Designing a minibinder against a DUF2190 family protein

This site on the DUF2190 family protein of Veillonella caviae posed a mixed chemical problem: leucine and tyrosine side chains lay among charged residues and exposed backbone. A helical binder had to cover the nonpolar surface while finding partners for the polar groups it buried. Every structure and outcome here was computed, and none was measured.

Target: MQARFVNNGESVTMKADKNIAYGDLVKIGDELVGVAMMNILKGETGTVAIKGAFEVLKAKVALKAGQSVYFKAADGNVTATADDGPKLGITLQEAKADALTVVVKLVG

Starting binder: SEAIRRRRAEIEELRRRIEEIRRLDPGYPPVPSPEEELREIEELERRLEEIKRIPEEQSADANELMFLLKLLLQAYRFRREDLAAAQ

The predicted pose of the binder on its target:
Amino acid sequence: MQARFVNNGESVTMKADKNIAYGDLVKIGDELVGVAMMNILKGETGTVAIKGAFEVLKAKVALKAGQSVYFKAADGNVTATADDGPKLGITLQEAKADALTVVVKLVG
Amino acid sequence: SEAIRRRRAEIEELRRRIEEIRRLDPGYPPVPSPEEELREIEELERRLEEIKRIPEEQSADANELMFLLKLLLQAYRFRREDLAAAQ
């Protein structure tokens, strides 16, 4: 046996090294990004979603539907530029450059 | 309850503020001032941190409030980017 079922891979529990707000984009290691499903105080554990579709903050750039977006931790938003950080997911709708948010399906 | 009514009023005020900031042309009219803008950003960040610390702040209305605070901060970021590009 090479594998055993644990769960559907929809969320992880993590210990916060700083206060995390509900809805924050959160790095889990170097390559995974999720969405905090609750406030998590520093030193405590909480649930971070790694599956689903979320309305997230975006940089001032136009985005197409079906486009890869990347989490820029310094700005707390997503961009179209892979060098800015780990991939968050794929957009589900287009967003004009001046739109504050875009809907993203997580690809964690 | 009175807390619920207060929070909903705060939500409506934030929605109005976001629309106002998004309609402002950078540099005309020049309101709020750069100093007022920074003070307001600091207050918004302080309010967001306060909400994170109280479990009762995890209601549907508290979640909406946190989302609107982040939107307003993002609208200020876009405005500052536009002002920098104009220079």

Initially, the binder's third helix made most of the contacts. Its L71, Q74, A75 and F78 surrounded target L100, its K70 paired with target D24, and its D82 paired with target K60. Changes below always name binder residues.

Mutant 1. With Q58N/L71V/Q74N in place, the target was predicted to be engaged better than by the starting design. Binder V71 reached target L57 as well as L100. The shorter amide of binder N74 kept the hydrogen bond to the target's K58 backbone and traded packing on L100 for a bond to its backbone, a plausible source of the gain. Binder N58 made no lasting contact, and R22 lost its bond to target D98. This mutant became the running best.

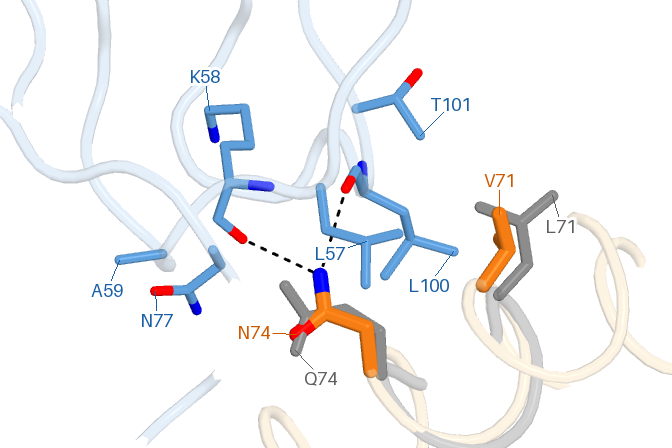
Q74N and L71V near target L57, K58 and L100, with old side chains gray, new ones orange and target residues blue. Dashes in these pictures mark polar contacts in a single prediction; the text follows the consensus of the predictions, so the two can differ.

Mutant 2. Predicted affinity for the R22L/K52M/K70Q/R77M variant went down. Binder K70 had bonded to the target's Y22 backbone and formed a salt bridge with D24; neutral glutamine did neither. Methionines at binder positions 52 and 77 lost hydrogen bonds to target N39 and D75, while binder L22 still rested on target L100. Removing these polar links probably explained the decline.

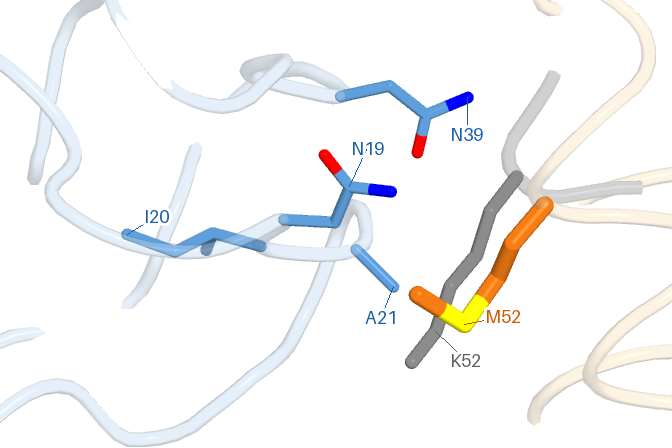
K52M beside target N19, I20, A21 and N39.

Mutant 3. R22E/K52S/F67L/A75G fell far below the running best in predicted binding. No reliable complex emerged, leaving the new contacts unknown. The original binder residues had packed against target L100 (R22 and A75), A21 (K52) and E55 (F67). Smaller side chains may have thinned that packing, and glycine tends to destabilize a helix.

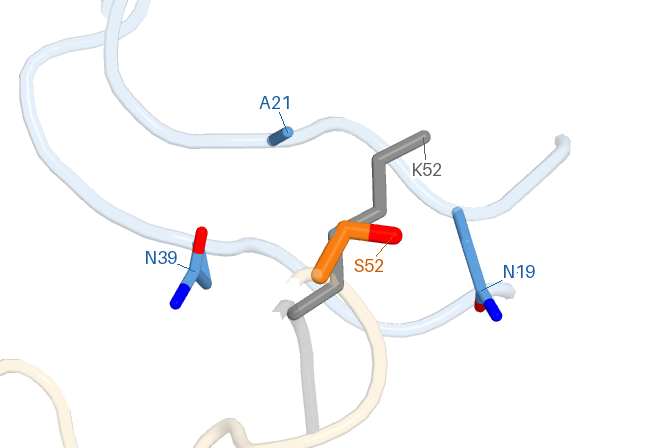
K52S near target N19, A21 and N39.

Mutant 4. E49L/F67V/K70R/A75F was expected to weaken binding greatly, and its placement was uncertain. Arginine kept the charge at binder position 70, but its broad tip may not have fitted between the target's Y22 backbone and D24. Binder F67 also lost the ring that had lain on target E55, while a ring replaced the A75 methyl against target L100.

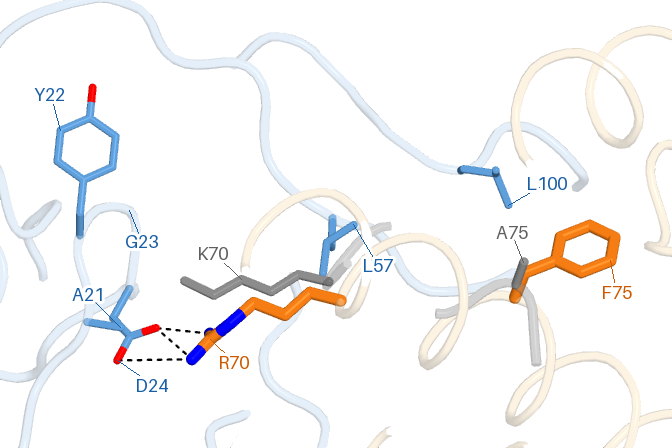
K70R and A75F near target Y22, D24 and L100.

Mutant 5. With I51T/K70R/V71H in place, modelled engagement was far worse than for the running best, with no dependable binding mode. Binder I51 had only grazed target N39, but V71 had nestled against target L57 and L100, a nonpolar setting that probably suited histidine poorly. K70R recurred, again with its own effect unresolved.

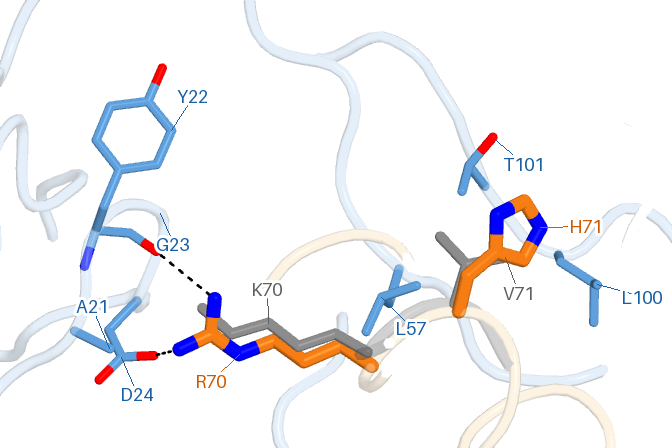
K70R and V71H near target D24, L57 and L100.

Mutant 6. Predicted affinity for R22N/K52W/N74I/D82E dropped sharply, and the binder could not be placed with confidence. Isoleucine lacked the amide with which binder N74 could bond to the target's K58 and L100 backbone. The other changes added bulk against target A21, shortened the side chain on target L100 and lengthened the acid paired with target K60.

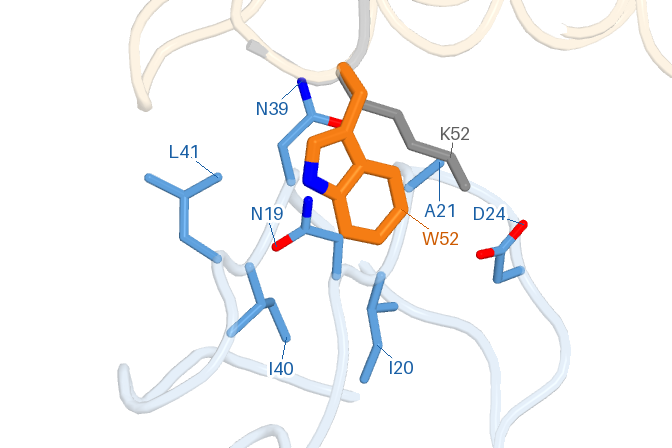
K52W, overlaid on the earlier pose, near target A21, D24 and N39.

Mutant 7. V31S/R53I/E57R/M66I outperformed the running best in the prediction. Binder positions 53 and 57 had made no stable contact; now I53 packed against target L41, and R57 lay on target N39 and L41 with a backbone hydrogen bond to N39. This wider footprint may have outweighed looser contact with target Y22 at binder position 66. Binder S31 stayed off the interface. All four changes were carried forward.

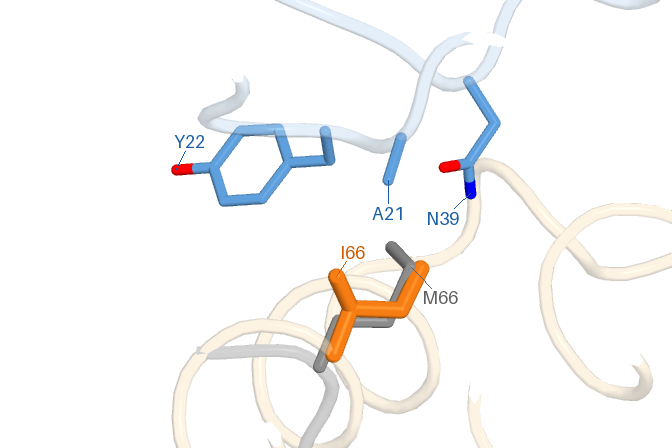
M66I beside target A21, Y22 and N39.

Mutant 8. N63K/I66V/F67V/K70Q was expected to weaken binding severely and gave no trustworthy complex. Binder N63 and I66 had bordered target Y22, and F67 had covered target E55. Valine offered less surface than that ring, and glutamine could not replace the salt bridge to target D24, so several neighboring supports may have failed together.

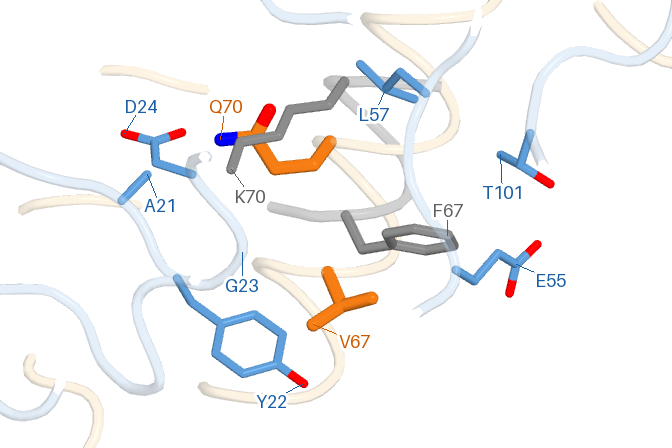
K70Q and F67V, overlaid on the earlier pose, near target Y22, D24 and E55.

Mutant 9. With E45F/R57F/N74Q/R77A in place, predicted engagement was much poorer than for the running best, and the orientation was unresolved. Alanine could not reproduce binder R77's salt bridge and hydrogen bond to target D75. Binder position 74 reverted to the longer amide, and R57 was replaced at target N39 and L41. Binder E45 had held no contact.

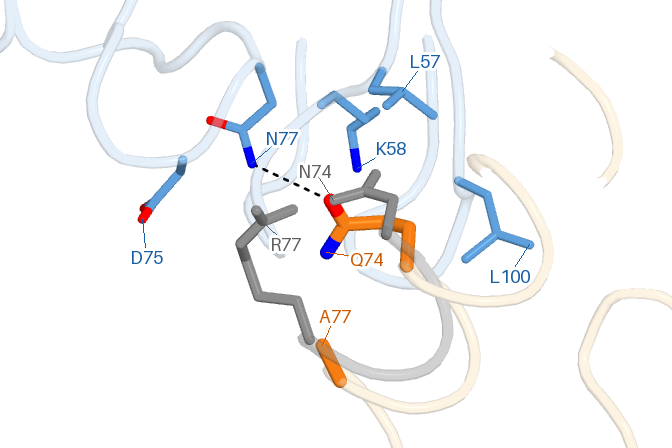
N74Q and R77A near target K58, D75 and L100.

Mutant 10. Predicted affinity for R57S/K70W/A75F/F78Y fell steeply, without a credible docked structure. Binder F78 had fitted against target K58 to K60 and D98 to L100, where an added hydroxyl might have lacked room or a partner. The mutant also removed the charge facing target D24, enlarged binder A75 and shortened binder R57, so no single cause could be assigned.

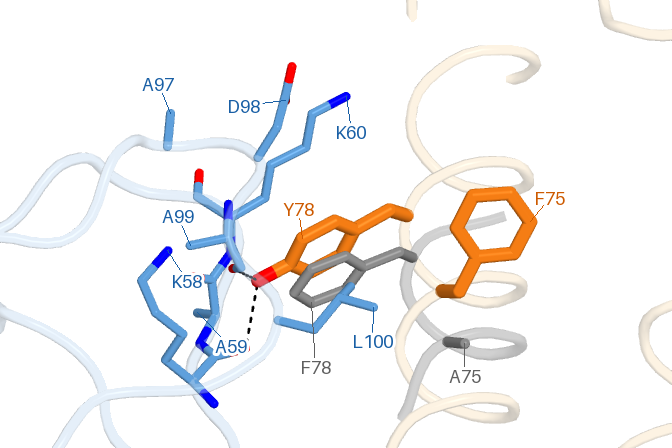
F78Y and A75F near target K58 to K60 and A97 to L100.

Mutant 11. A3E/L38A/I51L/D61E was predicted to outperform the running best. Only binder L51 among the new residues held a contact, a backbone hydrogen bond to target N39. Binder K52 also bonded to target N39, and K70 gained packing on target L57, while binder R57 and N58 shifted from target N39 to E44 and M38. The benefit may have come indirectly from this reseating. This mutant became the running best.

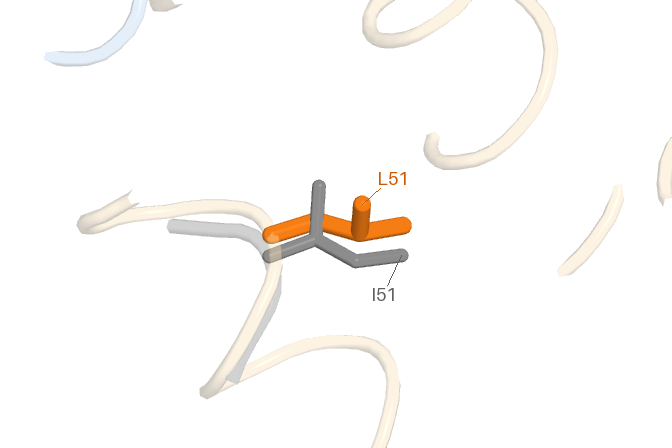
I51L, with no target residue close enough to be drawn.

Mutant 12. K52M/R57L/N58P/N74Q was expected to weaken binding greatly. Binder M52 spread over target N19 to A21 but lost its bond to N39. The altered loop let go of target E44 and M38, and binder I53 left target L41. Binder Q74 packed on target L100 instead of bonding to its backbone, reversing the exchange in mutant 1. Extra nonpolar contact apparently did not repay these losses.

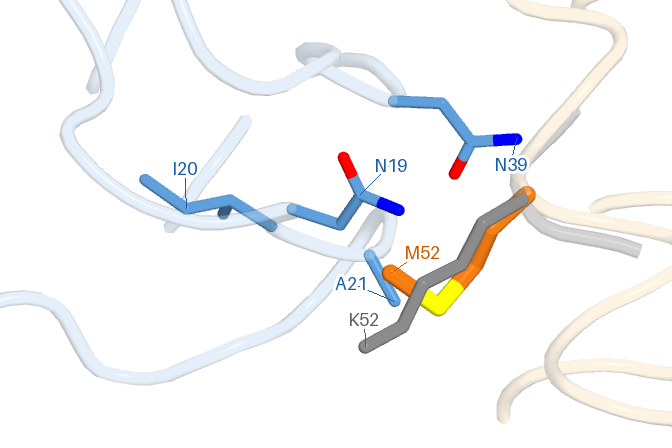
K52M against target N19, I20 and A21, with N39 nearby.

Mutant 13. With L51T/K70S/A75R/R77L in place, the target was predicted to be engaged far less well than by the running best, in no definite pose. Serine and leucine removed the positive charges facing target D24 and D75, while arginine put a long, charged group where alanine had met target L100. Binder L51 had bonded through its backbone, making the threonine's role unclear.

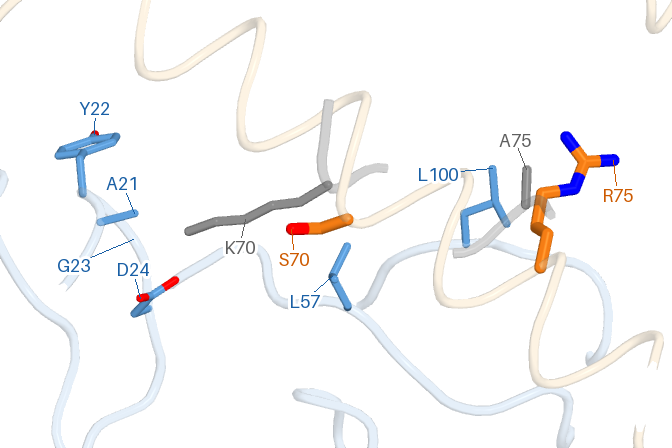
K70S and A75R, overlaid on the earlier pose, near target D24 and L100.

Mutant 14. Predicted affinity for R22N/E49D/A75Y/F78H went down. Binder R22 had by now formed a salt bridge and hydrogen bond with target D98, and asparagine lost both. Binder H78 bonded to the target's K58 and K60 backbone but no longer packed on K58, D98 or A99, probably a poor trade. Binder D49 lost a marginal contact. Binder Y75 still lay on target L100, so a large ring could fit there in this combination.

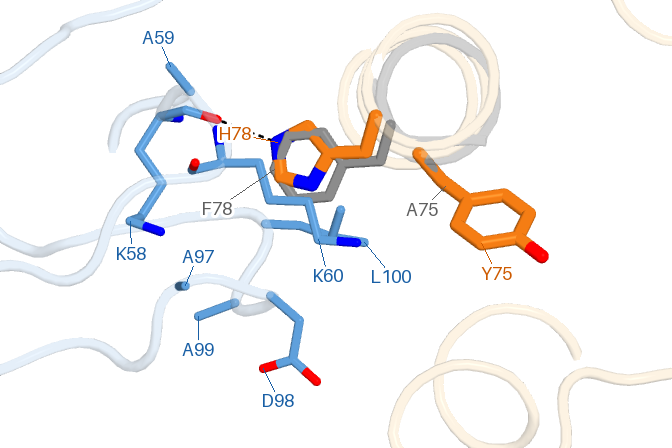
F78H and A75Y near target K58, K60, D98 and L100.

Mutant 15. I18L/I66V/K70V/A75R trailed the running best by a wide predicted margin, and no convincing complex formed. Binder I18 and I66 had only brushed the target. The likelier causes were valine's inability to pair with target D24 or bond to the Y22 backbone, and arginine's charge beside target L100.

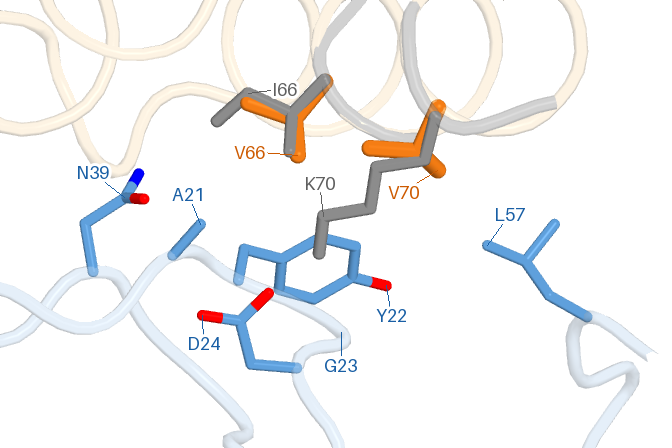
K70V and I66V near target Y22, D24 and N39.

Mutant 16. E49H/N63R/I66L/F78L was expected to weaken binding substantially. The first three changes left their contacts much as before. Binder L78, however, retained only target A59 and K60, losing K58 and D98 to L100, and binder R22 lost its hydrogen bond to target D98. The missing aromatic surface was the most plausible cause, though it was not tested alone.

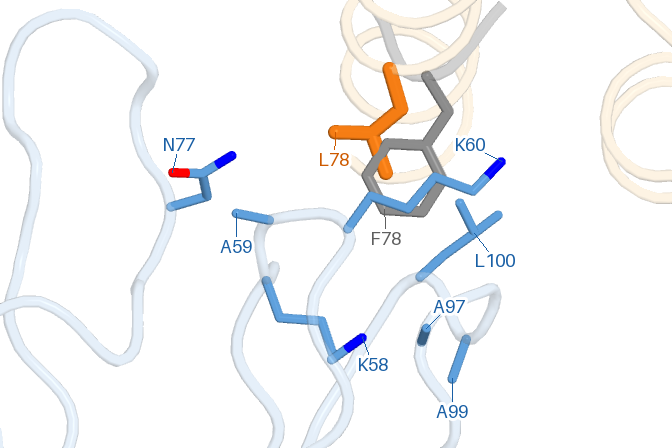
F78L near target A59, K60 and L100.

Mutant 11 was the best overall, combining the changes of mutants 1, 7 and 11. Its interface was modelled with confidence, and its predicted binding was far better than the starting design's.

Final binder: SEEIRRRRAEIEELRRRIEEIRRLDPGYPPSPSPEEEAREIEELERRLEELKIIPERNSAEANELIFLLKVLLNAYRFRREDLAAAQ

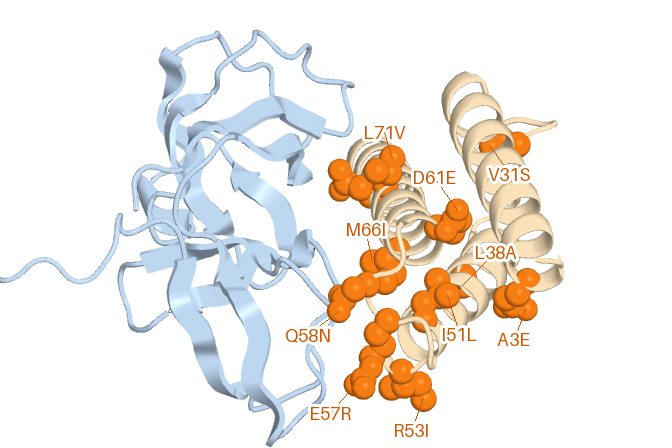
The final complex, with the target pale blue, the binder pale orange and side chains that differ from the start as orange spheres.

Because changes always came in groups, preferences at single positions remained inferences. The predictions favored a third helix with compact V71 and A75 against target L100, the short amide N74 bonding to the target's K58 and L100 backbone, and F78 spanning the loops around target K60 and D98. Binder K70 faced target D24 and the Y22 backbone, and every mutant that replaced it fared worse, even with arginine.

Around this core, the favored design kept binder R22, R77 and D82 opposite target D98, D75 and K60, with binder N63 on target Y22 and F67 on target E55. A second patch used nonpolar binder I53 on target L41, binder R57 against target E44, and backbone bonds from binder positions 51 and 52 to target N39. The predictions argued against neutralizing the paired charges, replacing binder N74 or F78, or placing charged or strongly polar side chains at binder positions 71 and 75.